Side-chain edits in a minibinder against an archaeal ester cyclase

The binder covered a surface of the ester cyclase formed by a glutamate-rich helical stretch and a neighbouring proline-rich segment. All structures and binding effects described here were computed, not measured.

Target sequence: MQDSNIEIVDKKLEKNLSLVDQVLEAFNKHDLEQFMDFYDESALYYRPTQIEPLKGREAIREGFEQMMFTSFPDMKIEKIRAFGQDDWLCIQAILLGTHTGPLPGPTGEEIPPTNKSIRVPMCLVIKVKDGKFTEAHEYIDQLGFLAQLGLQ

Starting binder, 68 residues: MKEIIEFLEKFYKDYKENLSPKQQFTIKAFLYKAKKTIENGEEFSPGRIKYGERLLKKFKKKKEEILQ

Predicted complex (target, then binder):
């Protein structure tokens, strides 16, 4: 009984961790439909620039579409490492891309393409239930991001 | 993709004052990158085509709402 329960918990965490490479592969292929399949319909997505989370799969999709297909069409996430505890995962990563399309500014202004590249440390803390992401917390070096674009 | 671009160009020109700043930005940013892709002789990825199709559907619906 005890050894069986320990093995089941280890396999659950191992299965949840295997989702990390799959979701990052979908993101890095810019397959937004496959990427969004990892998120629960009612998922909450927290960003460092916003007090309120994105609520639900459709809002999260909209949050990614503009960055992925216009502002940084070559955007990629390079995983450094991932680990987990209970239902939670942490992905330590680097956000990469080239700013070749318009970007919304922090006060609503349009930032024209700078053609500068970014290499920005980030992490995602993700809650997983039944193979789906129900909650995600994005932590990113926002000052570094702006400085690398020449905007600080 | 050309049909999507043509619709969004005309829609933006005709109705931009009925759009939120976010909606205006979305159309302008998409059109900017789509035109650059064409200028560079590049092909549109399946993901970008699908994104364009979602924008087309979204803004056709918005146009119907405006015209009610």
């Amino acid at each position: 009984m005890q050894d069986s329960n320990i093995e089941i918990v280890d396999k659950k965490l191992e299965k949840n961790l295997s989702l990390v490479d799959q979701v990052l592969e979908a993101f890095n292929k810019h397959d937004l439909e496959q990427f969004m399949d990892f998120y629960d319909e009612s998922a909450l997505y927290y960003r460092p620039t916003q007090i309120e989370p994105l609520k639900g799969r459709e809002a999260i999709r909209e949050g990614f579409e503009q960055m992925m297909f216009t502002s940084f069409p070559d955007m990629k996430i390079e995983k450094i490492r991932a680990f987990g505890q209970d239902d939670w995962l942490c992905i330590q990563a680097i956000l990469l891309g080239t700013h070749t399309g318009p970007l919304p500014g922090p006060t609503g202004e349009e930032i024209p393409p700078t053609n500068k590249s970014i290499r920005v440390p980030m992490c995602l803390v993700i809650k997983v239930k039944d193979g789906k992401f129900t909650e995600a917390h994005e932590y990113i070096d926002q000052l570094g991001f702006l400085a690398q674009l020449g905007l600080q | 993709m050309k049909e999507i671009i043509e619709f969004l160009e005309k829609f933006y020109k005709d109705y931009k004052e009925n759009l939120s700043p976010k909606q205006q930005f979305t159309i302008k940013a998409f059109l900017y990158k789509a035109k650059k892709t064409i200028e560079n002789g590049e092909e549109f990825s399946p993901g970008r085509i699908k994104y364009g199709e979602r924008l087309l559907k979204k803004f056709k619906k918005k146009k119907e709402e405006i015209l009610q």

Binder helix 2 lay against target Thr70, Thr100 to Pro104, and Glu110, while helix 3 faced target Arg61, Glu62, Glu65 and Phe69. Each design was made from, and compared with, the best so far, called the reference, initially the starting binder. Edited positions always belong to the binder, and their contact partners to the target.

1. Tyr51Met with Arg54Tyr was predicted to bind much more weakly. Tyr51 had rested against target Glu65 and Phe69, and Arg54 had formed a salt bridge with Glu65, despite lying near the positive Arg61. The variant had no reliable placement; losing the ring, the charge or both may have been responsible.

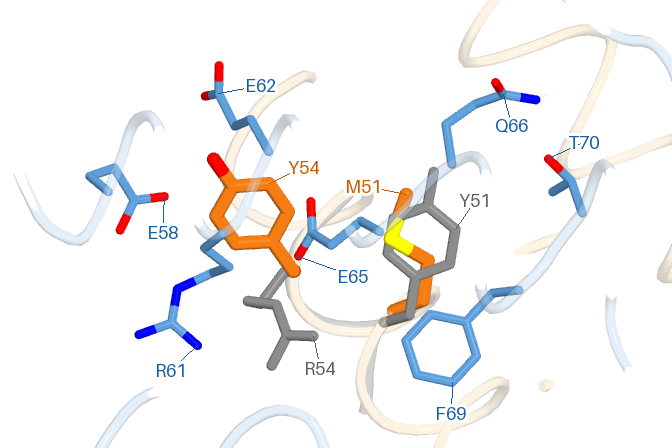
Tyr51Met and Arg54Tyr overlaid on the earlier pose near target Glu65 and Phe69, with old side chains gray, new ones orange and target residues blue. Only one of the repeated predictions is pictured each time, with dashes for its possible hydrogen bonds; only those that persist from model to model count as bonds in the text.

2. Lys50Arg with Tyr51His was predicted to be harmful. Lys50 had touched target Glu33, and the edit kept its charge, whereas histidine offered Phe69 a smaller, more polar ring. That made position 51 the likelier cause, although the modelled complex was too uncertain to tell.

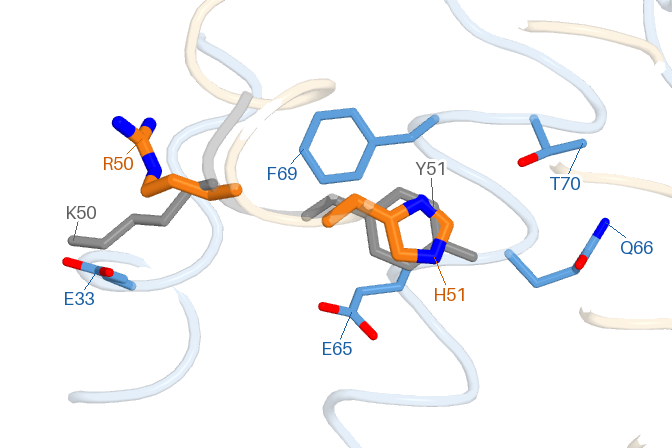
Lys50Arg and Tyr51His near target Glu33, Glu65 and Phe69.

3. With Lys28Arg and Lys33Arg, the binder was predicted to bind more tightly, and this design became the reference. Arg28 preserved the salt bridge to target Glu110. Arg33 kept the lysine's hydrogen bonds to Thr100, added one to the Thr70 backbone, and traded contact with Gly101 for Pro73. Arginine's branched tip can donate hydrogen bonds in several directions, which plausibly suited this site, though neither edit was tested alone.

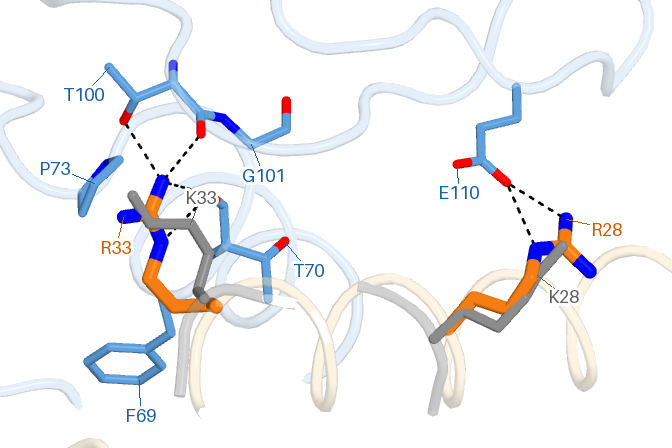
Lys28Arg and Lys33Arg with target Thr70, Pro73, Thr100 and Glu110.

4. The pair Arg28Tyr and Phe30Leu was predicted to weaken binding greatly, and no dependable pose emerged. Tyrosine could not replace the charge that had paired with target Glu110. Phe30 had only grazed Thr70, so any cost of shrinking it may have arisen within the binder.

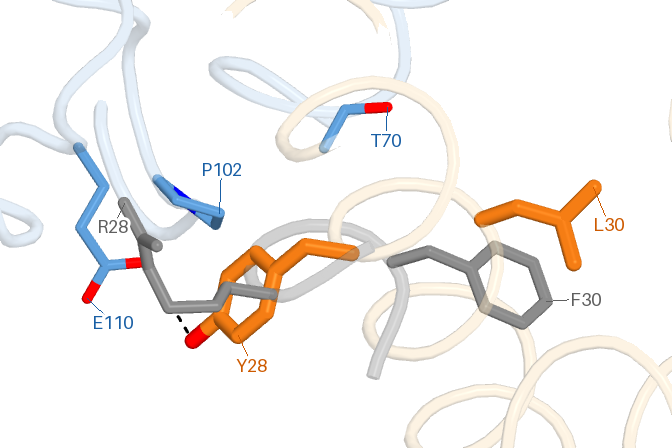
Arg28Tyr and Phe30Leu near target Thr70, Pro102 and Glu110.

5. Arg33Asp with Gly47Ser was predicted to bind more weakly. Asp33 still touched target Thr70 but lost arginine's hydrogen bonds, as expected of a short side chain unable to donate them. Gly47 had barely reached Phe69; Ser47 lay against it and hydrogen-bonded to the backbone of target His30, apparently without making up the loss.

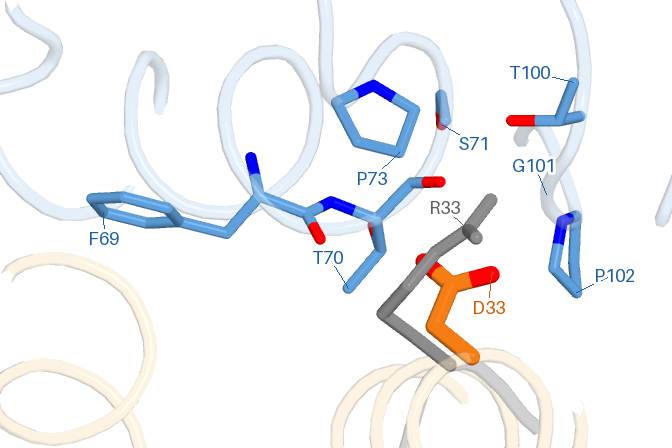
Arg33Asp beside target Thr70, Pro73 and Thr100.

6. Phe25Ser with Arg33Trp was predicted to be very harmful, leaving the binder's position unresolved. Phe25 had nestled among target Gln66, Pro102, Leu103, Pro104 and Glu110, a patch too broad for serine to cover. Tryptophan also replaced the flexible hydrogen-bond donor at 33 with a bulky ring, so either edit could have accounted for the result.

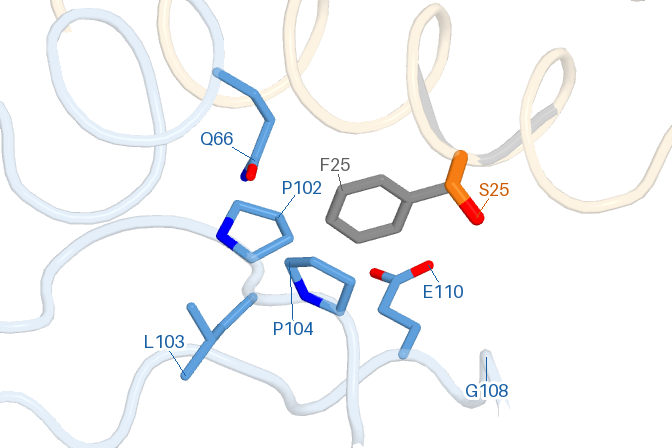
Phe25Ser overlaid on the earlier pose, near target Pro102, Leu103 and Pro104.

7. Much weaker binding was predicted for Arg33Tyr with Arg48Tyr. Tyr48 leaned on target Phe69 as the arginine had, but Tyr33 kept only the Pro73 contact. The vanished hydrogen bonds to Thr70 and Thr100 were the more evident explanation.

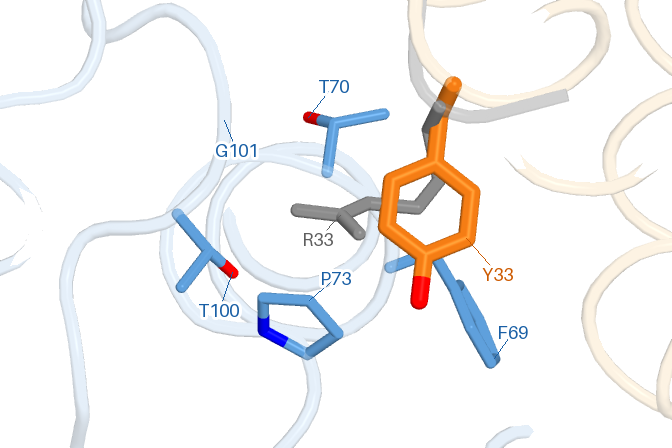
Arg33Tyr near target Thr70, Pro73 and Thr100.

8. Ala29Gln with Arg33Phe was predicted to bind far more weakly and could not be placed with confidence. Ala29 had sat close against target Thr70 and Pro102, where glutamine may have lacked room. Phenylalanine's side chain could supply none of the hydrogen bonds made by Arg33.

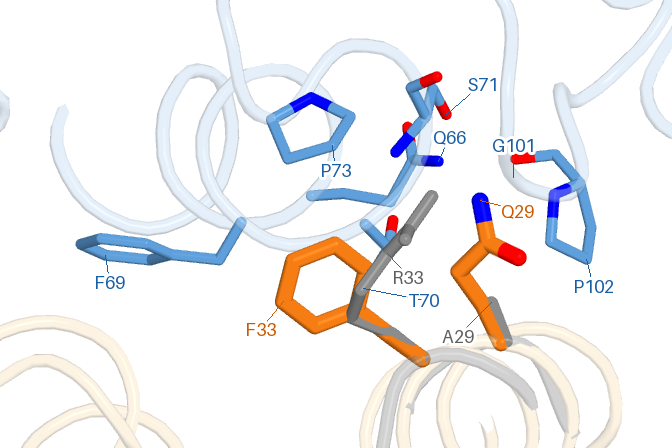
Ala29Gln and Arg33Phe overlaid on the earlier pose, near target Thr70, Pro73 and Pro102.

9. Together, Arg48Leu and Lys58Arg were predicted to be helpful, and both were carried into the new reference. Lys58 had paired with target Glu62 in the starting complex but held no stable contact after design 3. Arg58 formed salt bridges with both Glu62 and Glu65, while Leu48 merely brushed Phe69, on which Arg48 had rested. The gain therefore probably came from the charge pairing, although the edits were not separated.

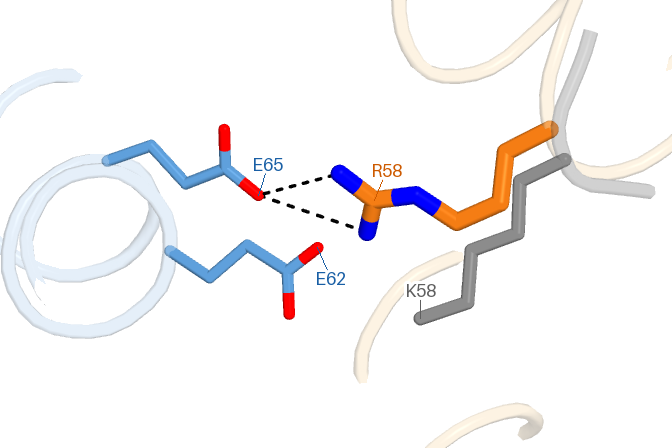
Lys58Arg with target Glu62 and Glu65.

10. Combining Phe25Trp and Ala29Ile was predicted to be strongly harmful. Trp25 kept target Gln66 and Pro104 and reached Gly108, but left Pro102, Leu103 and Glu110. Ile29 extended from alanine's Pro102 contact to Thr70, Leu103 and Pro104, and binder Tyr51 gained contact with Gln66. The larger residue at 29 may have crowded the ring at 25 out of its site.

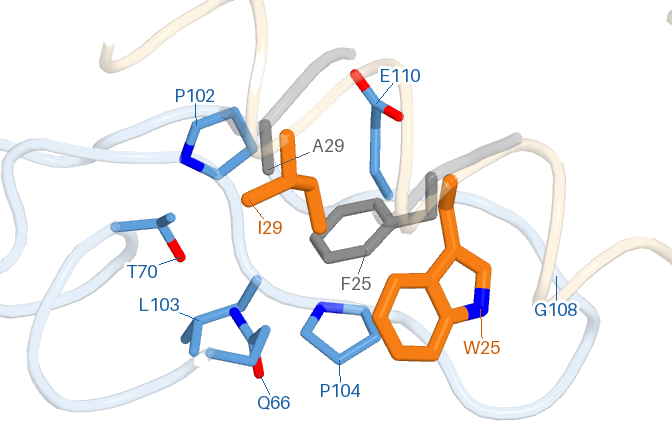
Phe25Trp and Ala29Ile against target Pro102, Leu103 and Pro104.

11. Arg28Tyr with Ala29Ser was predicted to bind more weakly. Tyr28 lay against target Pro102 and Glu110, but the salt bridge was gone, suggesting that ring contact was a poor substitute for charge. Ser29 kept alanine's contact with Pro102, though its hydroxyl may have been ill-suited to that nonpolar ring.

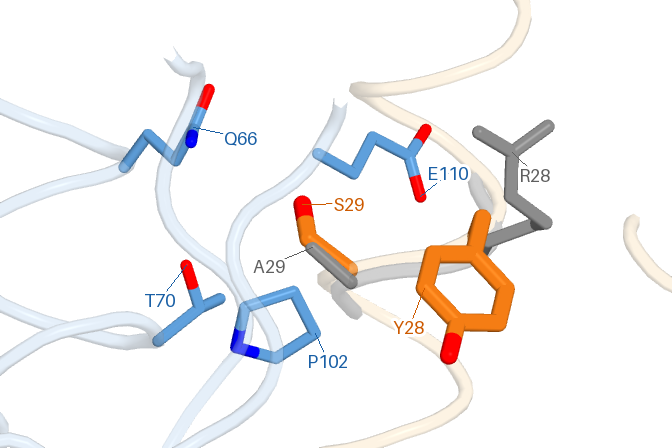
Arg28Tyr and Ala29Ser near target Pro102 and Glu110.

12. For Arg33Gln with Pro46Lys, the prediction was much weaker binding. The binder shifted: Gln33 touched target Pro112 instead of bonding to Thr70 and Thr100, and binder Arg58 lost its salt bridge to Glu62. Position 46 had no persistent contact before or after. Glutamine can donate hydrogen bonds, but was perhaps too short to anchor the helix here.

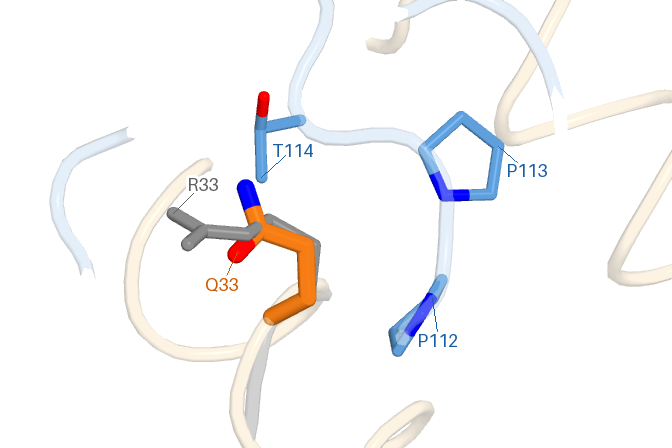
Arg33Gln near target Pro112, Pro113 and Thr114, with the old binder overlaid on the new pose.

13. Ala29Phe with Tyr32Phe was predicted to be very harmful and yielded no trustworthy arrangement. Tyr32 had covered target Gly101, Pro102 and Pro113, and lost only its hydroxyl. Forcing a ring into alanine's small space beside Pro102 seemed the greater disturbance.

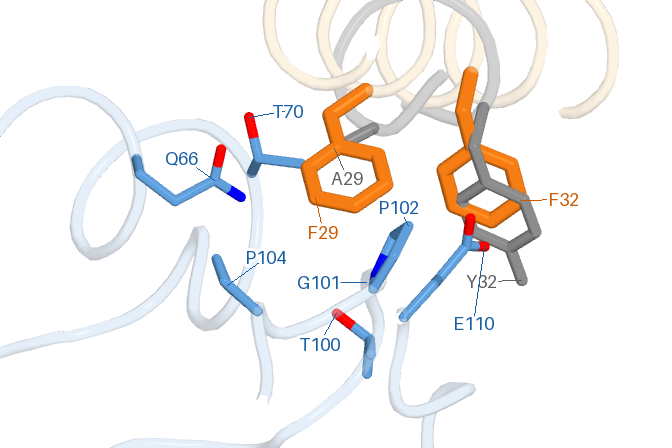
Ala29Phe and Tyr32Phe near target Gly101 and Pro102.

14. Phe11Leu with Pro46Lys was predicted to be harmless, with binding about unchanged, and the reference was retained. Neither Phe11, in helix 1, nor Pro46, in helix 3, engaged the target steadily, nor did their replacements. Tolerance of Lys46 here pointed to Arg33Gln as the damaging edit in design 12.

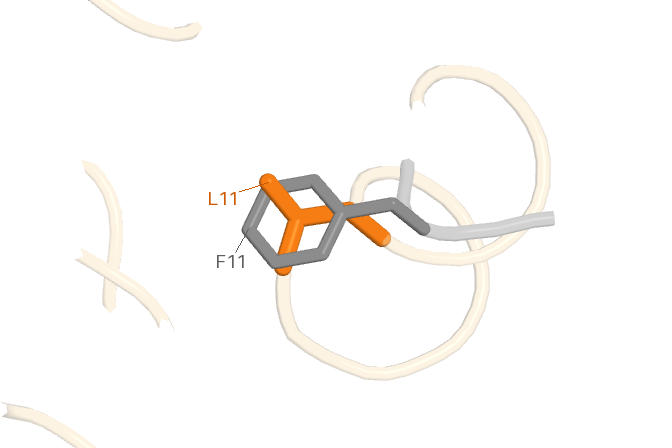
Phe11Leu, with no target residue close enough to be drawn.

15. The binder carrying Tyr51Lys and Arg54Trp was predicted to bind far more weakly, with no credible pose. Tyr51 had spanned target Glu65, Phe69 and Thr70, and Arg54 had formed salt bridges with Glu58 and Glu65. Supplying a positive charge at 51 and a ring at 54 did not compensate, suggesting that each feature was needed in its original place.

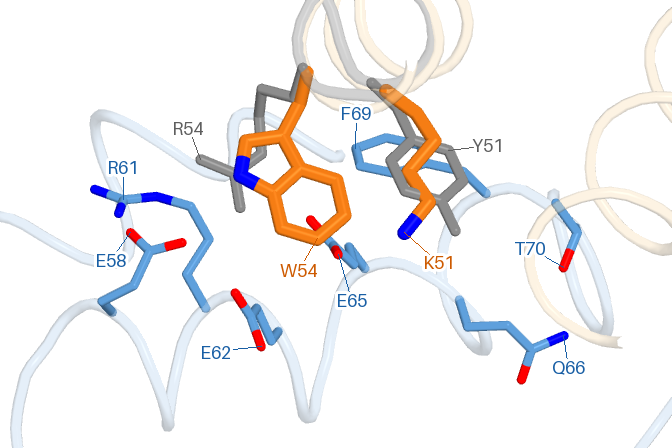
Tyr51Lys and Arg54Trp overlaid on the earlier pose, near target Glu58, Glu65 and Phe69.

16. Ala29Gly with Tyr51Leu was predicted to be harmful. Gly29 lost target Pro102 and only skimmed Gln66 and Thr70; Leu51 kept Glu65 and Phe69 but lost Thr70. Both edits reduced the packing surface, and glycine may also have loosened helix 2.

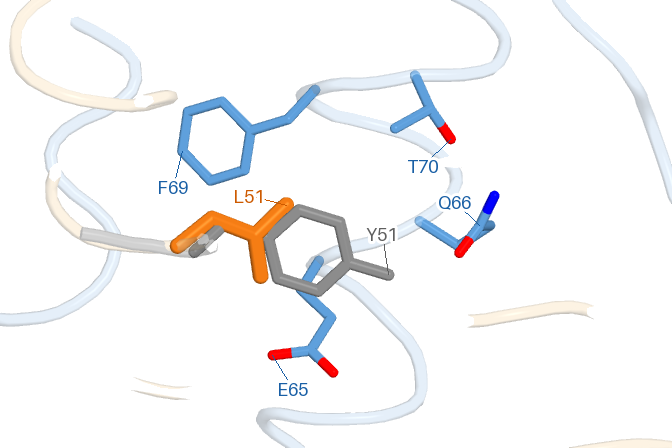
Tyr51Leu beside target Glu65, Phe69 and Thr70.

17. Lys13Glu with Glu43Pro was predicted to bind about as tightly as the reference, which stayed in place. Position 13, in helix 1, and position 43, in a loop, had no lasting target contact before or after, consistent with their tolerating a charge reversal and a proline.

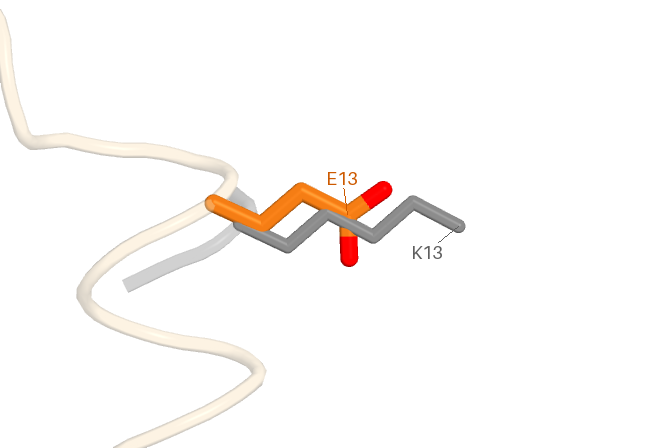
Lys13Glu, with no target residue near enough to be shown.

The best overall was design 9, carrying Lys28Arg, Lys33Arg, Arg48Leu and Lys58Arg. It had a confidently modelled interface and was predicted to bind much more tightly than the starting binder.

Final binder: MKEIIEFLEKFYKDYKENLSPKQQFTIRAFLYRAKKTIENGEEFSPGLIKYGERLLKRFKKKKEEILQ

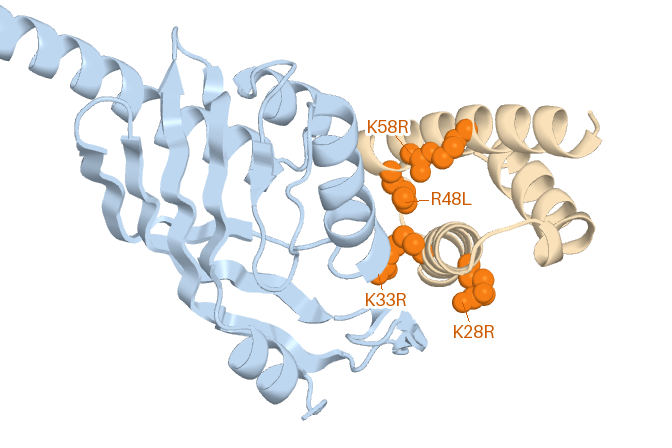
The final complex, with the target pale blue, the binder pale orange and the side chains that differ from the start as orange spheres.

Because edits came in pairs, preferences at single positions remained inferences. On binder helix 2, the predictions favored Phe25 and a small Ala29 against the target's Pro102 to Pro104 segment, with Tyr32 alongside. They favored arginine at 33, donating hydrogen bonds to target Thr70 and Thr100, and a positive charge at 28, facing Glu110. On helix 3, they favored tyrosine at 51 over target Phe69, and arginines at 54 and 58 to pair with target Glu58, Glu62 and Glu65. Binder positions 11, 13, 43 and 46 tolerated the changes tried. The changes to avoid were aromatic, acidic or shorter residues at 33, rings in place of the salt-bridging arginines, and any of the tested departures from Phe25, Ala29 or Tyr51.